Mutational analysis of a nanobody designed against a cupin domain-containing protein

The target was a cupin domain-containing protein from a Verrucomicrobiota bacterium.

Target sequence: MPDITIKNLDEMERYAGSFQHGQQFFFAGKSLGLCTLGMNAIRMPPHWDHYPEHDHAADNEEELYIPLEGSGTLHAEGHTYPMQRGFLIRVGAATKRKIVPGPEGMTLLVLSNRPDSG

Starting nanobody, numbered sequentially rather than by an antibody scheme: QVQLQESGGGLVQPGGSLRLSCAASGSISGGYAMGWYRQAPGKQREPVAISNSYGSIRYAEPVKGRFTISRDNAQNKVYLQMNSLKPEDTAVYYCWLRFRHLVLESWGQGTQVTVSS

All structures and binding outcomes described here were computed, not measured.

In simulations of the complex, the Arg100Ala/Val103Met/Leu104Tyr mutant was predicted to bind far less favorably than the starting design, which remained the incumbent. All three mutations lay in CDR3. Arg100 had rested on target Gly38 and hydrogen-bonded through its backbone to target Asn40, while Val103 lay against the target's Tyr51, Pro52 and His54, and Leu104 against its Tyr15. The mutant could not be placed reliably, so there were no new contacts to explain the loss.

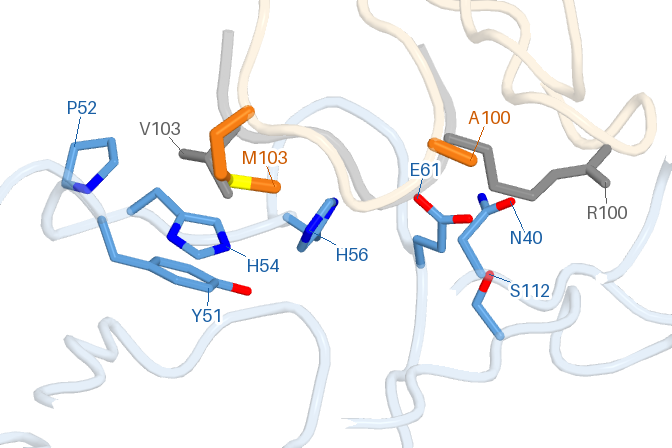
Val103Met and Arg100Ala near target Asn40, Tyr51, Pro52 and His54, with old side chains in gray, new ones in orange and target residues in blue. These views use one predicted model apiece and draw its polar contacts as dashes; a bond that most other predictions lack is treated as absent in the text.

The CDR2 mutations Asn52Leu/Tyr54Arg/Arg58Leu were predicted to compromise affinity and were discarded. Tyr54 had packed and hydrogen-bonded among the target's Gly38, Ser112 and Asn113, with Arg114 alongside, whereas Arg54 reached to target Cys35 instead. Leu52 still touched target Asp59 but could not reproduce the asparagine's hydrogen bond to its backbone, and Leu58 likewise gave up a bond to the backbone of target Ala57. The salt bridge from binder Arg98 to target Asp59 also disappeared, and new bonds from CDR3 apparently did not compensate.

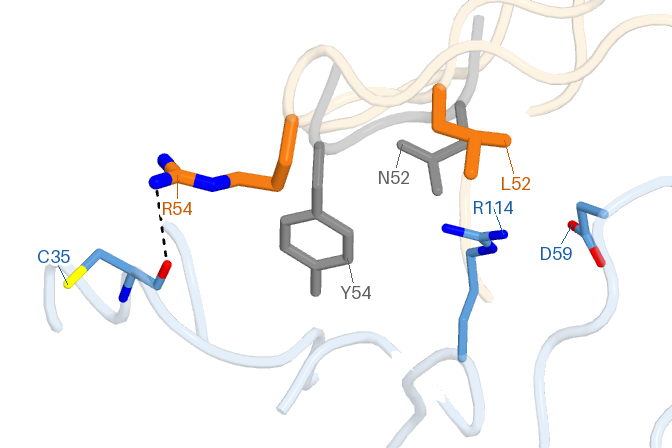
Tyr54Arg and Asn52Leu with target Cys35, Asp59 and Arg114, the old binder laid onto the new pose.

Introduced into the incumbent, Ser27Gly/Arg58His produced essentially no change in predicted binding and was not retained. In CDR1, Ser27 had only grazed target Ala16, and glycine made no lasting contact. His58 exchanged the arginine's contacts with target Ala57 and Asn60 for packing and a hydrogen bond at target Asp59. Neither original side chain appeared essential.

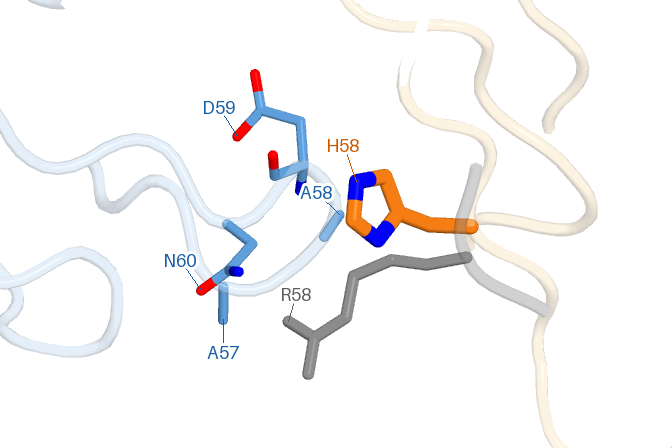
Arg58His beside target Ala57, Ala58, Asp59 and Asn60.

When Ser27Tyr/Ser29Leu/Ile50Pro was modeled, the complex was destabilized, and the incumbent stood. Tyr27 gained packing across target Tyr15 to Gly17 and hydrogen bonds to the backbone of target Arg14 and Ala16. Leu29, however, kept only the contact with target Phe27, having no hydroxyl to bond to the target's Glu13 and Lys30. In CDR2, Pro50 still met target Ala58 but no longer Asp59. These losses may have outweighed what the tyrosine added.

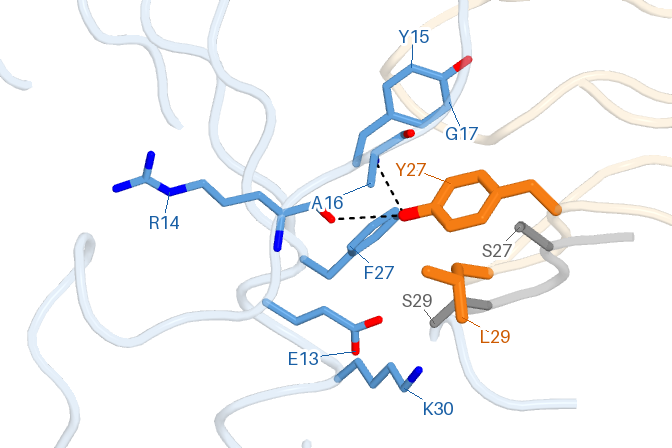
Ser27Tyr and Ser29Leu with target Glu13, Tyr15, Ala16, Phe27 and Lys30.

The Ser53Phe/Arg58Trp/Arg100Tyr mutant looked, in the models, like a much worse binder than the incumbent and was rejected. It placed aromatic rings where Ser53 had skimmed target Glu61, Arg58 had met target Ala57 and Asn60, and Arg100 had met target Gly38 and Asn40. Such rigid bulk may have been hard to accommodate, but no dependable complex emerged to test that idea.

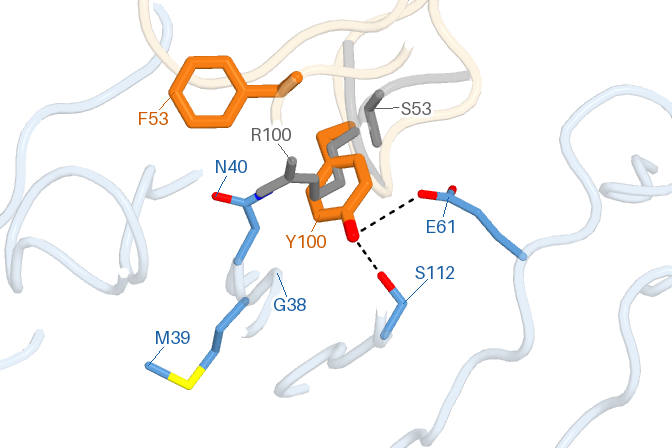
Arg100Tyr and Ser53Phe near target Gly38, Asn40 and Glu61.

Given Tyr54Met/Arg98His, the nanobody was expected to bind far worse, and the pair was dropped. Methionine removed the ring that had lain between target Gly38 and Arg114. Histidine, shorter than arginine and mostly neutral, was a poor candidate to maintain the CDR3 salt bridge to target Asp59 and hydrogen bond to target His56. The binding mode was uncertain, and the two effects could not be separated.

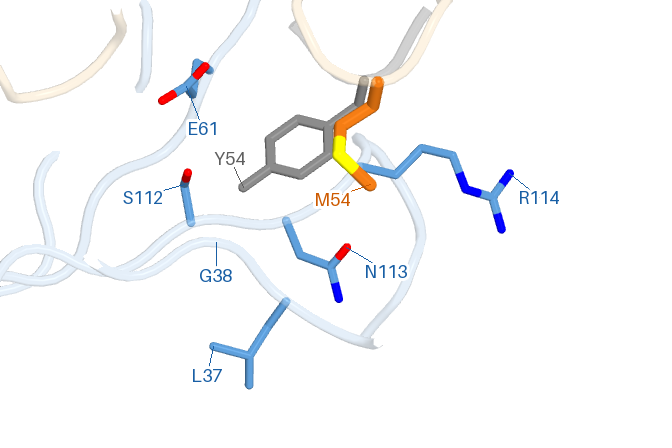
Tyr54Met among target Gly38, Ser112, Asn113 and Arg114, the mutant laid onto the earlier design's pose.

In simulations, the Tyr54Gln/Arg58Tyr mutant was predicted to bind less favorably than the incumbent, which was kept. Gln54 hydrogen-bonded to target Asn113 but reproduced none of the tyrosine's packing, and Tyr58 leaned on target Ala58 without the arginine's hydrogen bond. Binder Ile50 and Asn52 also lost their packing on target Asp59. New polar contacts formed, including a salt bridge from binder Arg100 to target Glu61, yet they seemed a poor exchange for close packing.

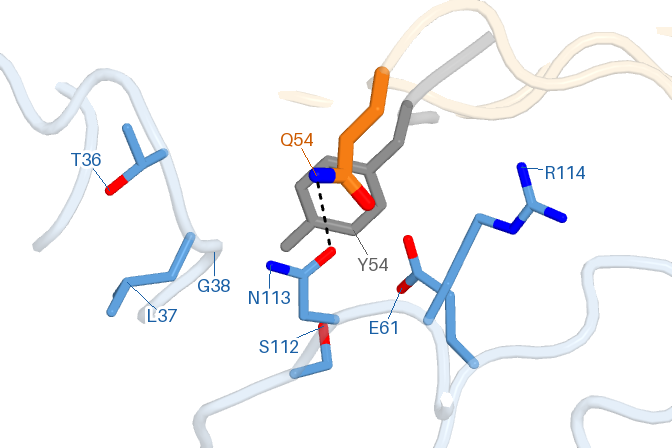
Tyr54Gln with target Gly38, Ser112, Asn113 and Arg114.

The mutations Arg58Ser/Phe99Pro/Arg100Gly severely compromised predicted affinity and were set aside. They removed the ring of Phe99 from target Tyr15, along with the arginine side chains near target Asn60 and Gly38. Adjacent proline and glycine residues could also have reshaped CDR3, one restricting the backbone and the other loosening it, although no credible placement was obtained to show this.

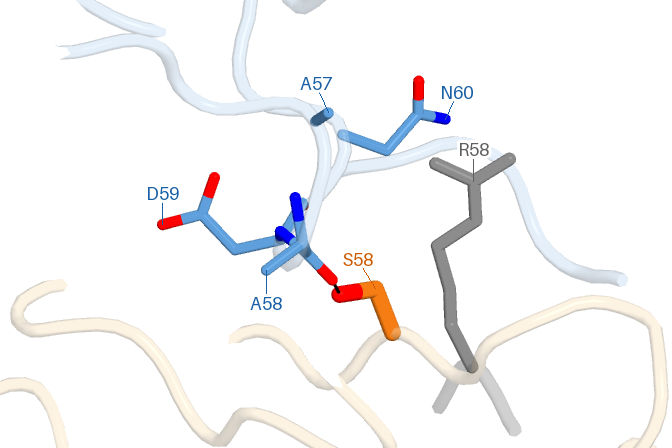
Arg58Ser beside target Ala57, Ala58, Asp59 and Asn60.

Introduced into the incumbent, Ser29Lys/Arg58Leu/Arg100His produced a large loss in predicted binding and was not adopted. Lysine put a long, positive side chain where a small hydroxyl had bonded to target Glu13 and Lys30, possibly repelling the latter. The arginines that had met target Ala57 and Gly38 were replaced as well. With the mutant's position unresolved, the cause remained open.

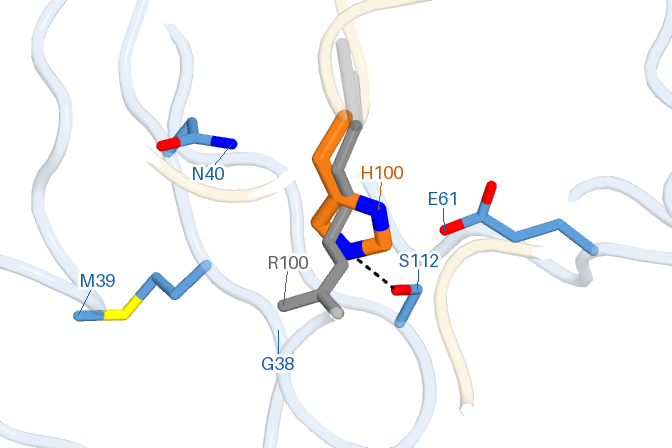
Arg100His near target Gly38, Asn40, Glu61 and Ser112.

When Ser29Asn/Arg98Lys was modeled, the complex was destabilized, leaving the incumbent in place. Asn29 preserved the contacts with target Glu13 and Phe27 but not the hydrogen bond to Lys30. Lys98 merely brushed target His56 and formed no salt bridge with Asp59. Charge alone therefore seemed insufficient at position 98, where the longer reach and multiple hydrogen-bond donors of arginine may have mattered.

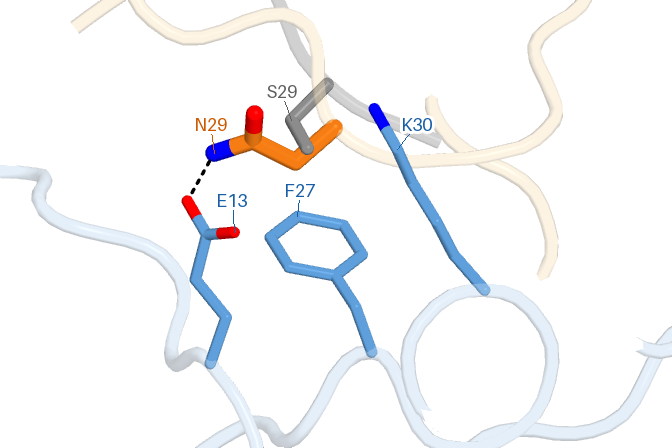
Ser29Asn with target Glu13, Phe27 and Lys30.

The Tyr54Phe/Arg58Asn mutant looked like a better binder in the models and became the incumbent. Phe54 lost the hydroxyl's hydrogen bonds but kept the ring against target Gly38, Ser112, Asn113 and Arg114, added contact with Glu61, and bonded through its own backbone to Arg114. Asn58 made only glancing contact with target Ala58 to Asn60, while binder Asn52 and Ser53 newly engaged target Glu61. The site at position 54 appeared to value the ring above the hydroxyl, though the gain belonged to the pair.

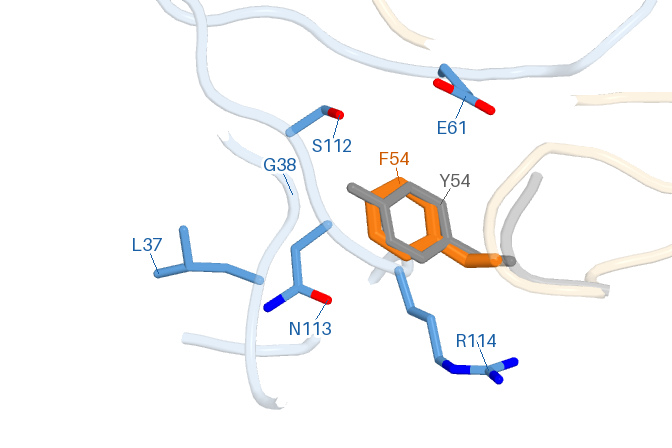
Tyr54Phe among target Gly38, Glu61, Ser112, Asn113 and Arg114.

Given Phe99Met/His101Ile/Leu102Tyr, the new incumbent was expected to bind worse, and these CDR3 mutations were discarded. His101 had packed among the target's Phe25, Gly38, Met39, Asn40, Val110 and Leu111, hydrogen-bonding to Asn40, Ser112 and the backbone of Val110. Ile101, unable to form such bonds, lay instead against target Tyr15, Phe25 and Phe27. Tyr102 extended to target Gln23, Ile42 and Trp48, but Met99 lost hold of target Tyr15, and the backbone bond from binder Arg100 to target Asn40 broke. Loss of the histidine as a polar anchor was a plausible cause.

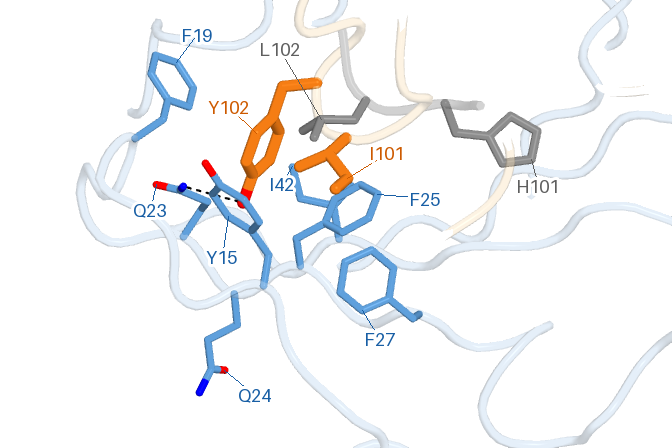
His101Ile and Leu102Tyr with target Tyr15, Gln23, Phe25, Phe27 and Ile42, the old binder laid onto the new pose.

In simulations, the Ile50Leu/Phe54Leu mutant was predicted to bind about as favorably as the incumbent and did not replace it. Leu50 covered target Ala58 and Asp59 just as isoleucine had. Leu54 retained target Glu61, Ser112 and Asn113 but relinquished Gly38 and Arg114. Elsewhere, binder Asn52 and Ser53 lost their contacts with target Glu61 while Asn58 gained a bond to the backbone of target Asp59. A branched hydrophobic residue could apparently stand in for the ring in this setting.

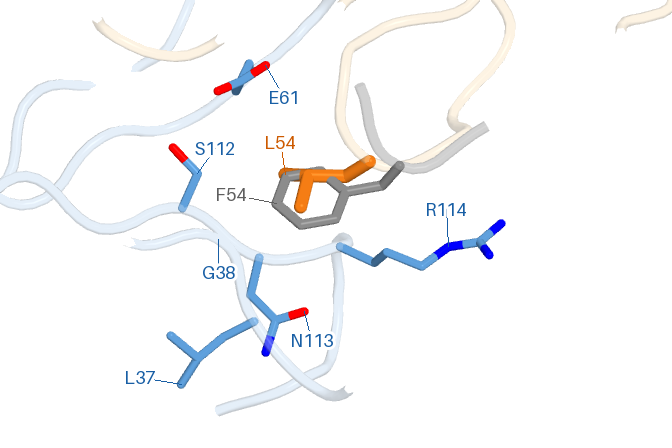
Phe54Leu among target Gly38, Glu61, Ser112, Asn113 and Arg114.

The Arg98Ile/Arg100Tyr mutations were predicted to compromise affinity severely and were rejected. Isoleucine could offer neither the salt bridge to target Asp59 nor the hydrogen bonds to target His56 and the backbone of Asp55, and tyrosine again put a ring beside target Gly38. No trustworthy complex was obtained, but the result agreed with the earlier mutants lacking Arg98.

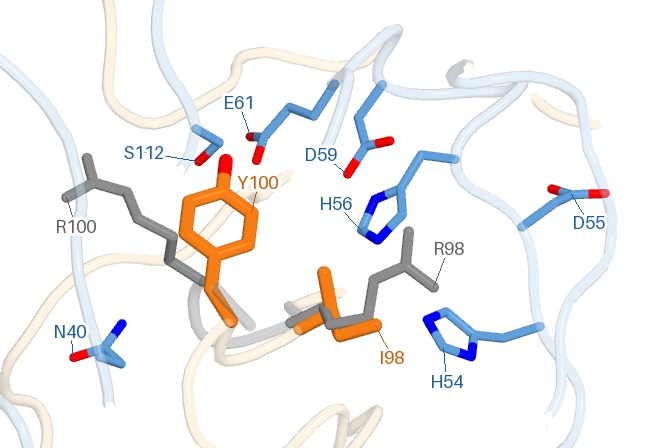
Arg100Tyr and Arg98Ile near target Asn40, Asp55, His56 and Asp59, the mutant laid onto the earlier design's pose.

Introduced into the incumbent, Gly31Arg/Arg100Leu/Leu104Pro produced a gain in predicted binding, and all three were carried forward. In CDR1, Arg31 lightly touched target Leu34, Cys35, Leu37 and Gly38, where glycine had made no steady contact. Leu100 preserved both the packing on target Gly38 and the backbone bond to Asn40, so a positive charge was not required there, despite the earlier losses. Pro104 kept target Phe19 but released Tyr15, and binder His101 traded target Gly38 for Glu63. These small changes did not clearly explain the gain, although proline may have stiffened the loop.

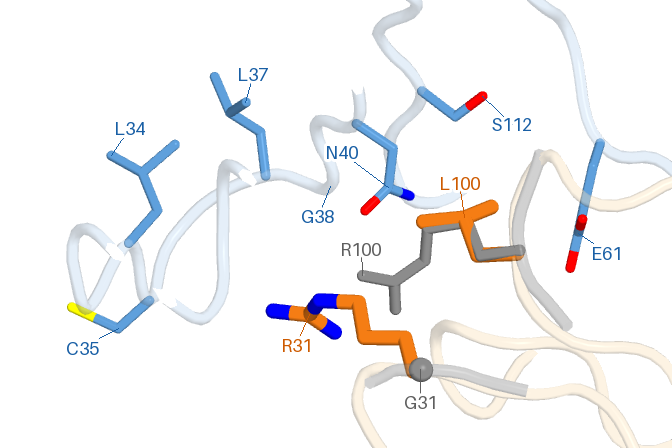
Arg100Leu and Gly31Arg with target Leu34, Cys35, Leu37, Gly38 and Asn40.

When Phe99Met/Leu102Met/Val103Pro was modeled, the complex was stabilized, and this mutant became the incumbent. Met99 maintained contact with target Tyr15, as it had not alongside Ile101 and Tyr102. Met102 stayed on target Tyr15 and Phe25 and exchanged Phe19 for Phe27. Pro103 occupied the valine's place against target Tyr51, Pro52 and His54, and binder Trp96 gained contact with target Asp59. Flexible methionines may have fitted the aromatic surface well while proline steadied the backbone, but no mutation was tested alone.

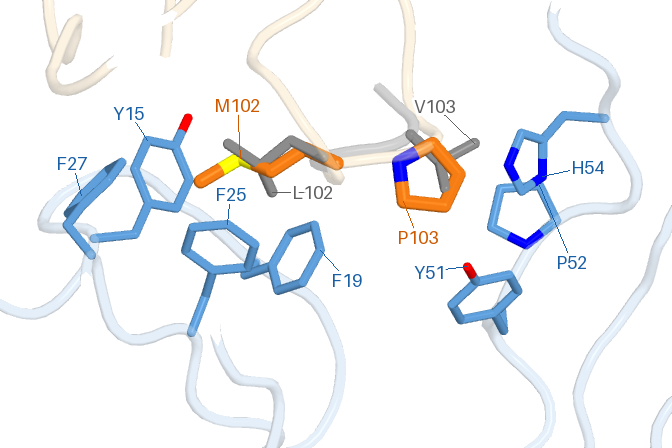
Val103Pro and Leu102Met with target Tyr15, Phe19, Phe25, Phe27, Tyr51, Pro52 and His54.

The Arg31Lys/Leu100Pro/Pro103Ile mutant looked like a far worse binder in the models and was discarded. Lys31, like the arginine, made only faint contact near target Cys35. Pro100, which has no backbone amide hydrogen, lost the bond to target Asn40 and moved from Gly38 toward Phe25 and Phe27. Ile103 left target Tyr51, Pro52 and His54 for Tyr15, Phe25 and Phe27, and binder Trp96 parted from target Asp59. CDR3 appeared to have been displaced, suggesting that the value of proline depended on its position.

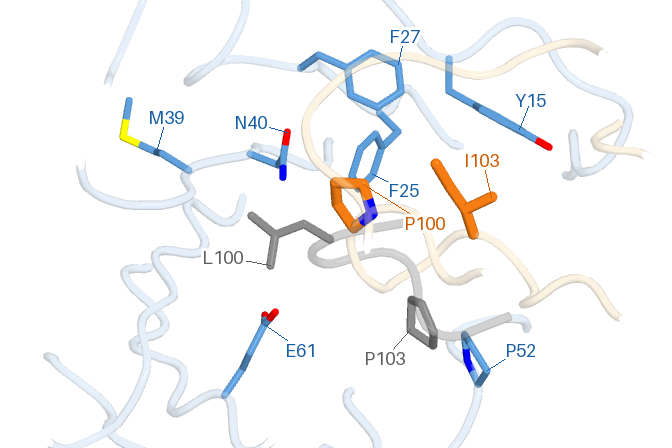
Leu100Pro and Pro103Ile with target Tyr15, Phe25, Phe27, Asn40 and Pro52.

Given Arg31Leu/Ser56Thr/Pro103Gly, the nanobody was expected to bind much worse, and the incumbent was retained. Leu31 only grazed target Gly38, and in CDR2 Thr56 weakened the serine's contact with target Pro115. Gly103 abandoned target Tyr51, Pro52 and His54 for a marginal contact with Phe25, and binder Trp96 again lost target Asp59. Removing both the packing surface and the rigidity of proline was the likeliest explanation.

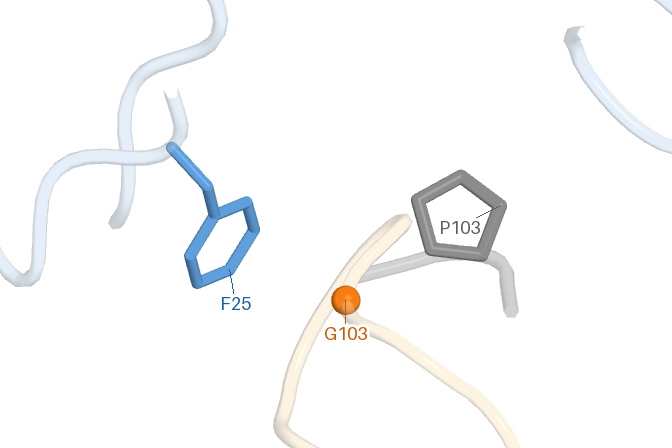
Pro103Gly with target Phe25, the old binder laid onto the new pose.

In simulations, the Gly30Ser/Ser53Ile/Arg98Lys mutant was predicted to bind far less favorably than the incumbent and was rejected. Ser30 packed against target Lys30 and CDR1 formed some new bonds, but neighboring Ser29 lost its own to target Glu13 and Lys30. Ile53 forfeited the serine's side-chain and backbone bonds to target Glu61. Lys98 made no stable contact, again failing to replace arginine at target Asp55, His56 and Asp59. The combined loss of these polar anchors probably accounted for the result.

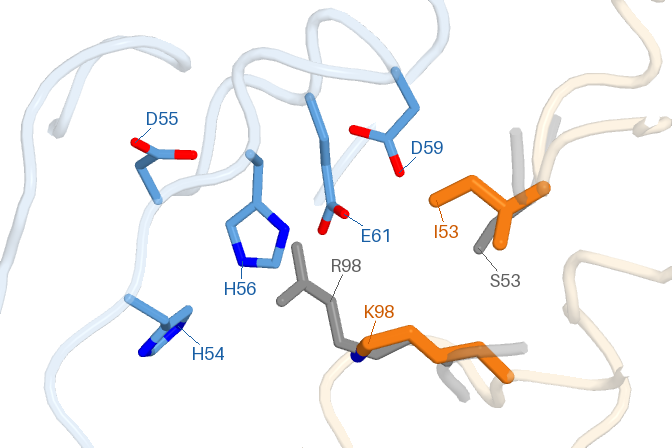
Arg98Lys and Ser53Ile with target Asp55, His56, Asp59 and Glu61.

The best design overall carried Gly31Arg/Tyr54Phe/Arg58Asn/Phe99Met/Arg100Leu/Leu102Met/Val103Pro/Leu104Pro. It was predicted to bind far better than the starting nanobody, and its interface was modeled with confidence.

Final sequence: QVQLQESGGGLVQPGGSLRLSCAASGSISGRYAMGWYRQAPGKQREPVAISNSFGSINYAEPVKGRFTISRDNAQNKVYLQMNSLKPEDTAVYYCWLRMLHMPPESWGQGTQVTVSS

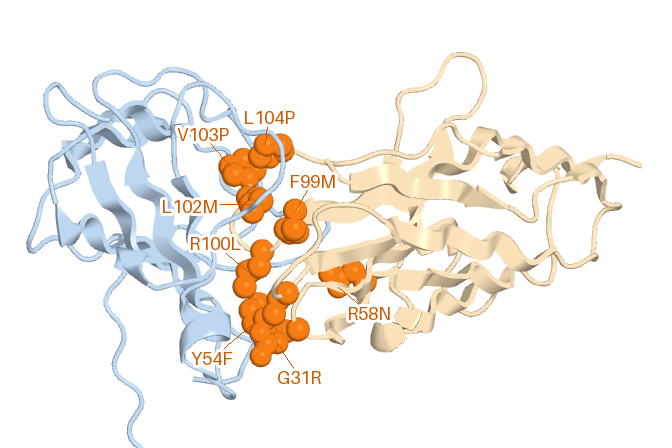
The whole final complex, with the target in pale blue, the binder in pale orange and side chains that differ from the start as orange spheres.

Taken together, the predictions favored a binder with a few precise polar anchors surrounded by hydrophobic packing, with the caveat that every mutant combined several changes. The anchors were Arg98 against target Asp55, His56 and Asp59, His101 bonded to target Asn40 and Ser112, and Ser29 bonded to target Glu13 and Lys30. In CDR2, Asn52 and Ser53 supplied hydrogen bonds to target Asp59 and Glu61.

For packing, the models favored phenylalanine or leucine at position 54, against target Ser112 and Asn113, and isoleucine or leucine at position 50, against target Ala58 and Asp59. In CDR3 they favored methionines at 99 and 102 and proline at 104 on the aromatic surface of target Tyr15, Phe19, Phe25 and Phe27. They also favored leucine at 100, with its backbone bonded to target Asn40, and proline at 103 against target Tyr51, Pro52 and His54. Positions 27 and 58 appeared more permissive. The changes to avoid, judging by the mutants predicted to bind worse, were replacement of the polar anchors, even Arg98 by lysine, arginine or glutamine at 54, proline or an aromatic ring at 100, and glycine or a bulkier side chain at 103.